# Antibody substitutions against a Salinivibrio GST N-terminal domain-containing protein

The target is a GST N-terminal domain-containing protein from Salinivibrio: MNSHIWRHLKIRPDDPEGNIMADLNGLSLYHKEHCPFCHKVRAVMTELKLDIPLVDMNANAEEWQRLQTEGGKGMVPCLRIDQGGETQWMYESDDIIEYLRDNFA

The starting antibody Fv, with heavy (HC) and light (LC) chains each numbered sequentially: VH: EVQLVQSGAEVKKPGSSVKVSCKASGGSSSIDVLSWVRQAPGQGLEWMGVIDTILDTTNYAQKFQGRVTITADESTSTAYMELSSLRSEDTAVYYCARAHDSSMAFDSWGQGTLVTVSS VL: NFMLTQPHSVSESPGKTVTISCTRSSGSIESDSLQWYQQRPGSAPTTVIYEGTFRSSGVPDRFSGSIDSSSNSASLTISGLKTEDEADYYCQSSDVEKNISVFGGGTKLTVL

All structures and effects on binding described here come from computation rather than experiment.

## 1. Variant HC S102F

HC Ser102 rests against the target's Val76 and hydrogen-bonds to its backbone. What happens when phenylalanine takes the serine's place?

The substitution is predicted to be neutral, so the starting design remains the current lead. HC Phe102 trades Val76 for target Met75. Elsewhere, HC Asp101 gains a hydrogen bond to target Ser93, while HC Asp32 loses its salt bridge to target Lys40. Gains and losses may roughly cancel.

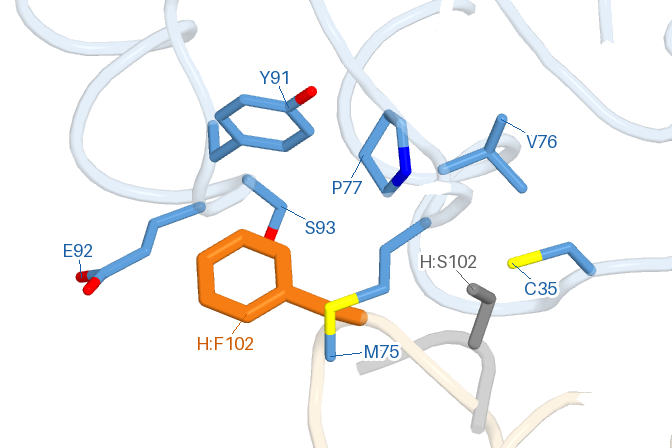
HC S102F, with the old side chain gray, the new one orange, and target residues including Met75, Val76 and Ser93 blue. Dashes in these pictures mark polar contacts in a single prediction; the text goes by what most predictions agree on, which may be fewer bonds.

## 2. Variant HC L55F and HC S102K

HC Leu55 touches target Pro36 and His39, and HC Ser102 bonds to target Val76. How do phenylalanine and lysine fare in their respective places?

This variant is less likely to bind, by the model. HC Phe55 adds contact with target Cys35, while HC Lys102 gives up the Val76 hydrogen bonds and lies against target Met75. A charge beside that nonpolar side chain may be costly, but the pair alone cannot show which substitution is responsible.

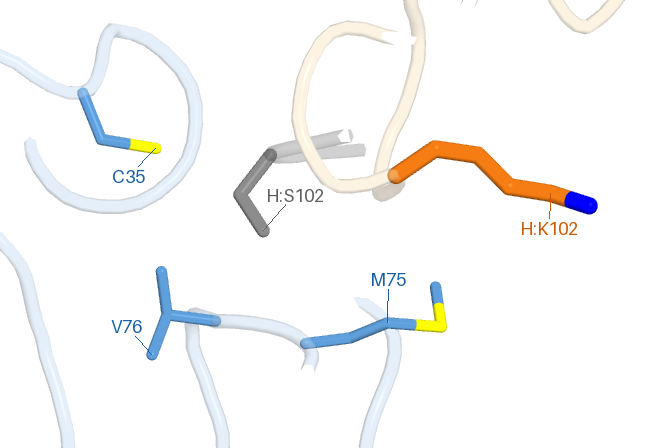
HC S102K beside target Cys35, Met75 and Val76.

## 3. Variant HC S28Q

HC Ser28, in CDR-H1, only grazes target Asp94. Does the longer glutamine make a difference?

By the model, binding is about as likely as before, and the current lead stays. Glutamine also just brushes Asp94, so its extra reach apparently adds nothing firm.

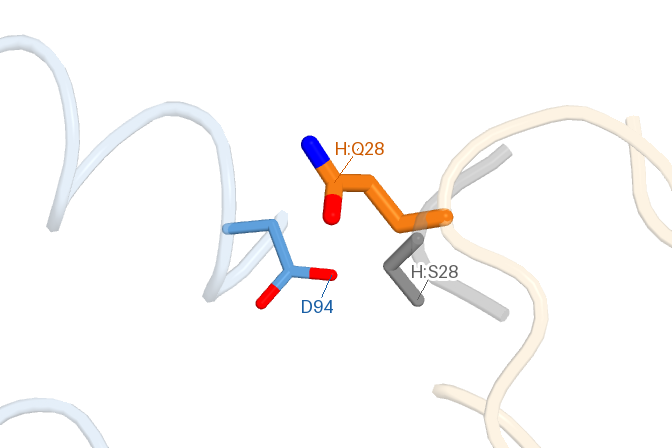
HC S28Q near target Asp94.

## 4. Variant HC H100N

In CDR-H3, HC His100 makes marginal contact with target Phe37 and Glu92. What follows from exchanging its ring for asparagine's amide?

The exchange is predicted to be neutral and is not kept. Asparagine is just as loosely engaged, which suggests that the ring contributes little in this pose.

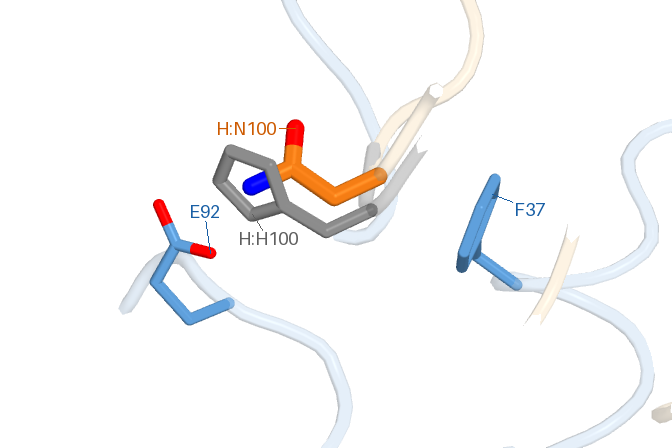
HC H100N with target Phe37 and Glu92.

## 5. Variant HC D52N

HC Asp52, in CDR-H2, sits against target Pro36. What does asparagine, similar in shape but uncharged, do here?

Its predicted effect is neutral, leaving the current lead in place. Contact with Pro36 becomes faint, so neither that packing nor the negative charge seems essential.

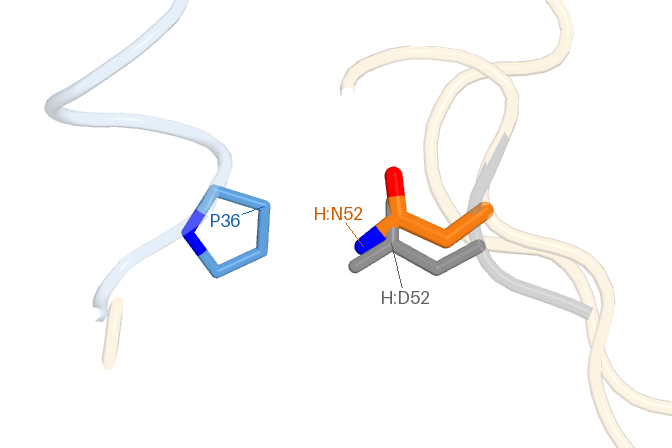
HC D52N next to target Pro36.

## 6. Variant HC L55F

HC Leu55, also in CDR-H2, lies against target Pro36 and His39. How does phenylalanine fare as the only substitution?

It is predicted to be beneficial, and this variant becomes the current lead. HC Phe55 touches the same residues, so new partners do not explain the gain. A flat aromatic face may fit the proline and histidine rings better than branched leucine does. The result also points to HC S102K as the likely liability in variant 2.

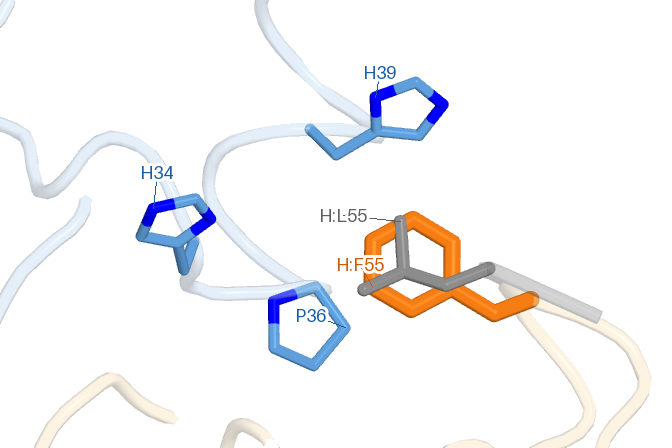
HC L55F with target His34, Pro36 and His39.

## 7. Variant HC S102P

In the current lead, HC Ser102 touches target Cys35 and Val76 and hydrogen-bonds to the Val76 backbone. What is the effect of proline?

The model makes this variant far less likely to bind. Proline keeps the packing but, with neither a hydroxyl nor a backbone NH, loses the hydrogen bonds. HC Ala99 also leaves target Phe37. Phenylalanine shed those bonds without a predicted penalty, so the trouble may be a rigid residue in this loop arrangement, with no new contact to compensate.

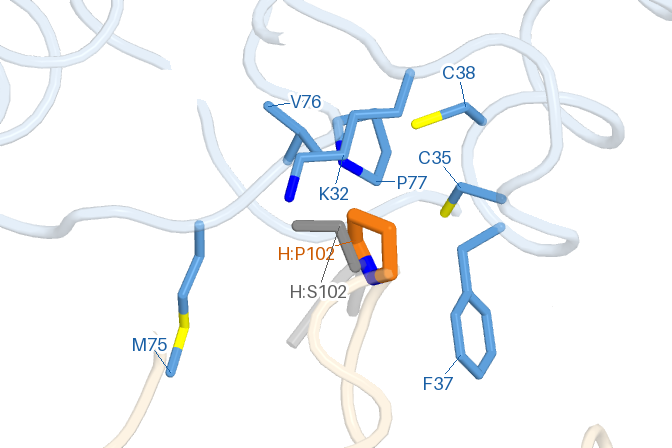
HC S102P among target residues including Cys35, Phe37 and Val76.

## 8. Variant HC H100S

HC His100 now forms a hydrogen bond to target Glu92. How does the smaller serine compare?

Serine is predicted to be deleterious. It only skims Phe37 and Glu92 on the target, probably being too short to keep the bond. The neutral asparagine result came in a design with no such bond to lose.

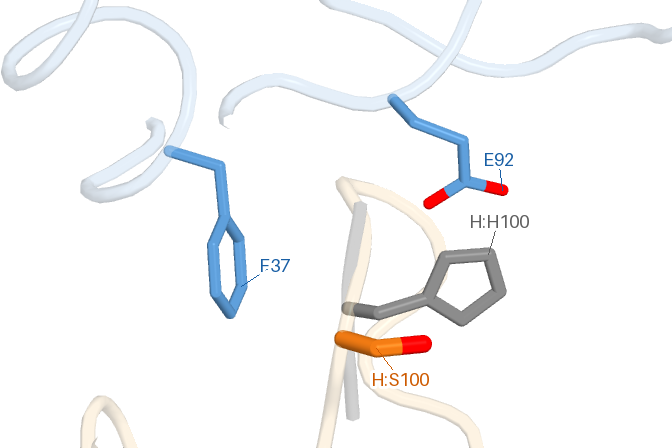
HC H100S near target Phe37 and Glu92.

## 9. Variant LC E51D

LC Glu51, in CDR-L2, forms a salt bridge with target Lys32 and leans on target Trp64. What if the same charge sits on a shorter side chain?

Binding becomes less likely, by the model. LC Asp51 loses the salt bridge and scarcely reaches target Trp64 and Gly74. Length seems to matter here, since charge alone does not preserve the contacts.

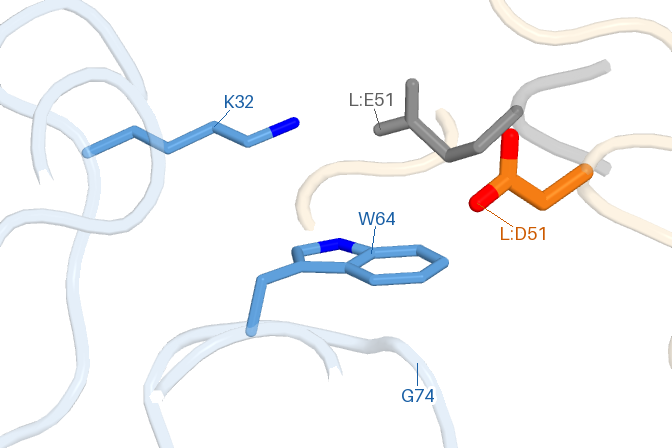
LC E51D with target Lys32, Trp64 and Gly74.

## 10. Variant HC S103G and LC F54Y

HC Ser103, in CDR-H3, has no consistent target contact, while LC Phe54, in CDR-L2, touches target Trp64 and Gln68. What comes of removing the first side chain and adding a hydroxyl to the second?

Together they are predicted to be beneficial, and both enter the current lead. LC Tyr54 lies against target Lys73 and Met75 and hydrogen-bonds to the Gly74 backbone, while HC Gly103 brushes Met75. HC Asp101 gains contact with target Phe37. HC Asp32 no longer sits near the like charge of target Asp94, although HC Ser28 loses a hydrogen bond to that residue. The hydroxyl and glycine's flexibility may let the interface resettle, but their contributions cannot be separated.

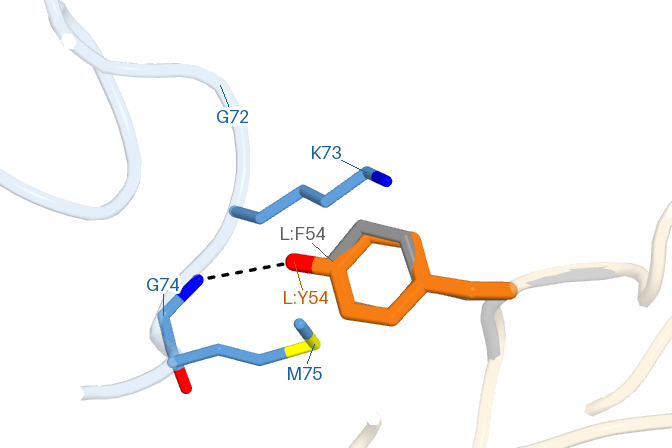
LC F54Y with target Gly72, Lys73, Gly74 and Met75, the old binder laid onto the new pose.

## 11. Variant HC F55H and HC M104L

HC Phe55 covers target His34, Cys35, Pro36 and His39, and HC Met104, in CDR-H3, meets target Pro36 and Phe37. How do histidine and leucine serve instead?

The pair is predicted to be deleterious. HC His55 retains only Pro36 and His39, HC Leu104 keeps methionine's partners, and LC Tyr50 loses a hydrogen bond to target Lys73. The smaller, more polar ring may cover this patch less well, though leucine could share the blame.

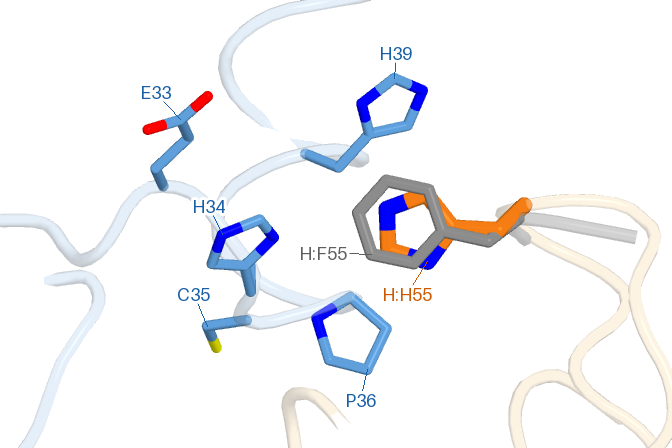
HC F55H beside target residues including His34, Cys35, Pro36 and His39.

## 12. Variant HC D101R

HC Asp101, in CDR-H3, touches target Phe37 and hydrogen-bonds to the side chain and backbone of target Ser93, while lying close to negatively charged target Glu92. What does reversing its charge do?

The resulting antibody is less likely to bind, by the model. Arginine forms a salt bridge with Glu92 but abandons Ser93 and Phe37. Aspartate's compact, hydrogen-bonded fit appears to be worth more than the charge pairing.

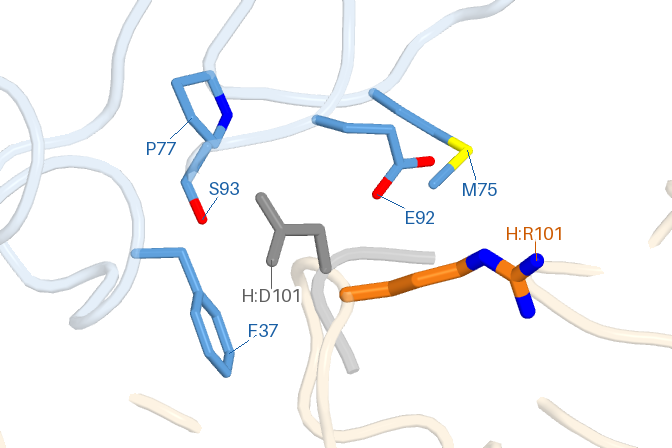
HC D101R among target residues including Phe37, Glu92 and Ser93.

## 13. Variant HC S102Y and HC G103W

HC Ser102 now only grazes target Met75 and Glu92, and HC Gly103 lightly touches Met75. What happens when both become large aromatics?

This combination is predicted to be strongly deleterious. HC Tyr102 settles against Met75, but HC Trp103 hardly engages target Pro36, and HC Met104 loses target Phe37. Added bulk or lost flexibility may displace the loop, with neither substitution singled out.

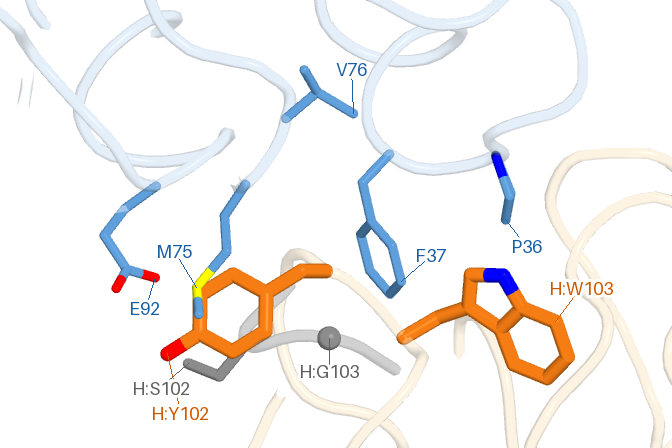
HC S102Y and HC G103W with target Pro36, Phe37, Met75, Val76 and Glu92.

## 14. Variant HC S28N and HC M104V

HC Ser28 is at the edge of contact with target Asp94, while HC Met104 rests on target Pro36 and Phe37. What results from asparagine at the first site and valine at the second?

By the model, the variant is less likely to bind than the current lead. HC Asn28 gains a hydrogen bond to Asp94, but HC Val104 has no lasting target contact, and LC Tyr50 loses its bond to target Lys73. Valine's short reach is a plausible cause, though it is not tested alone.

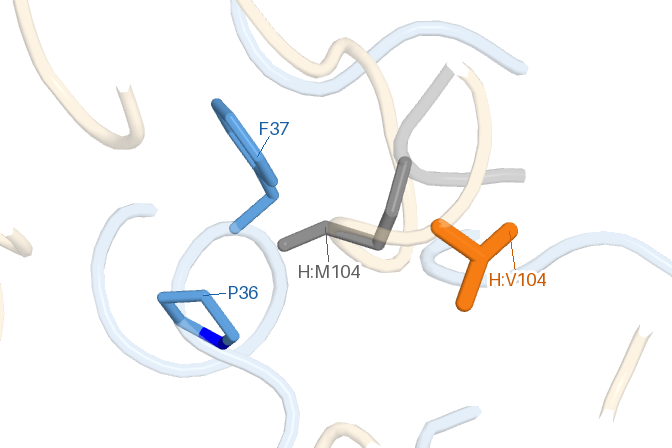
HC M104V near target Pro36 and Phe37.

## 15. Variant LC Y54R

LC Tyr54 lies along target Lys73 and Met75 and bonds to the Gly74 backbone. How does arginine, another hydrogen-bond donor, compare?

A large deleterious effect is predicted. Arginine still touches Lys73 and bonds to the backbone of target Gly72, but loses Met75. Framework residue LC Tyr50 also parts from Lys73 and Met75. This target loop probably suits an aromatic ring better than a positive charge beside its lysine.

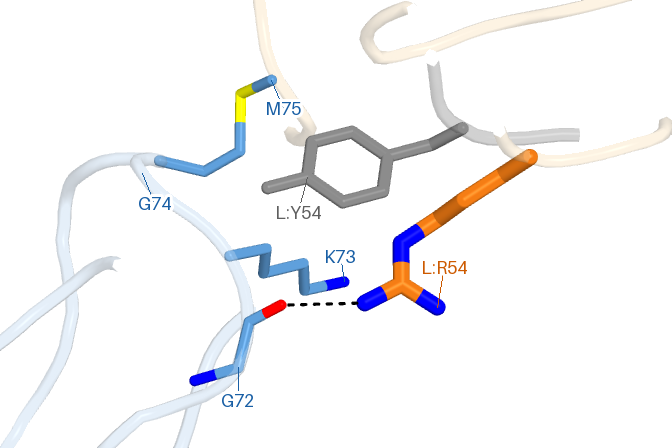
LC Y54R beside target Gly72, Lys73, Gly74 and Met75.

## 16. Variant HC S102P

In the current lead, HC Ser102 neighbors HC Gly103 and makes only slight contact with target Met75 and Glu92. What is the effect of proline in this setting?

Here proline is predicted to be beneficial, and it is kept. It nestles against Glu92, HC His100 gains a hydrogen bond to target Asp94, and the charge of HC Asp101 is no longer close to that of Glu92. Unlike in variant 7, the serine has no bonds to target Val76 to lose, and the adjacent glycine may help the loop accommodate proline.

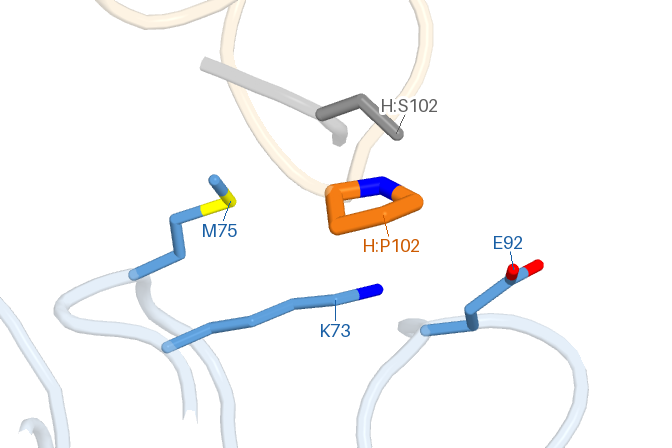
HC S102P with target Lys73, Met75 and Glu92.

## The resulting design and what the target favors

Variant 16 is the best overall, carrying HC L55F, HC S102P, HC S103G and LC F54Y. By the model, it is far more likely to bind than the starting design, and its interface is predicted with confidence.

Its sequence is: VH: EVQLVQSGAEVKKPGSSVKVSCKASGGSSSIDVLSWVRQAPGQGLEWMGVIDTIFDTTNYAQKFQGRVTITADESTSTAYMELSSLRSEDTAVYYCARAHDPGMAFDSWGQGTLVTVSS VL: NFMLTQPHSVSESPGKTVTISCTRSSGSIESDSLQWYQQRPGSAPTTVIYEGTYRSSGVPDRFSGSIDSSSNSASLTISGLKTEDEADYYCQSSDVEKNISVFGGGTKLTVL

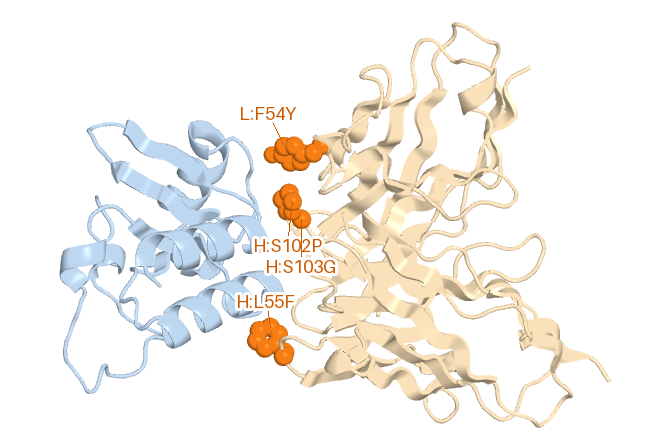
The whole final complex, with the target pale blue, the binder pale orange and side chains that differ from the start as orange spheres.

The predictions favor hydrophobic cover over target Pro36, Phe37 and His39, supplied by HC Val33, HC Ile54, an aromatic HC Phe55 and a long HC Met104. On the target's Lys73–Met75 loop they favor tyrosine at LC 54, supported by LC Tyr50 and LC Glu51. The polar anchors are HC Asp101 with target Ser93, HC His100 with target Asp94, HC Asp32 with target Lys40, and LC Glu97 with target His34.

At HC 102 and 103, the predictions favor proline followed by glycine, although proline is disfavored in the pose where serine bonds to target Val76. They argue against paired bulky aromatics there, arginine at HC 101 or LC 54, and shortening HC His100 or LC Glu51 when these reach a polar partner. Replacing HC Phe55 or HC Met104 also looks unfavorable, though that evidence comes only from paired substitutions.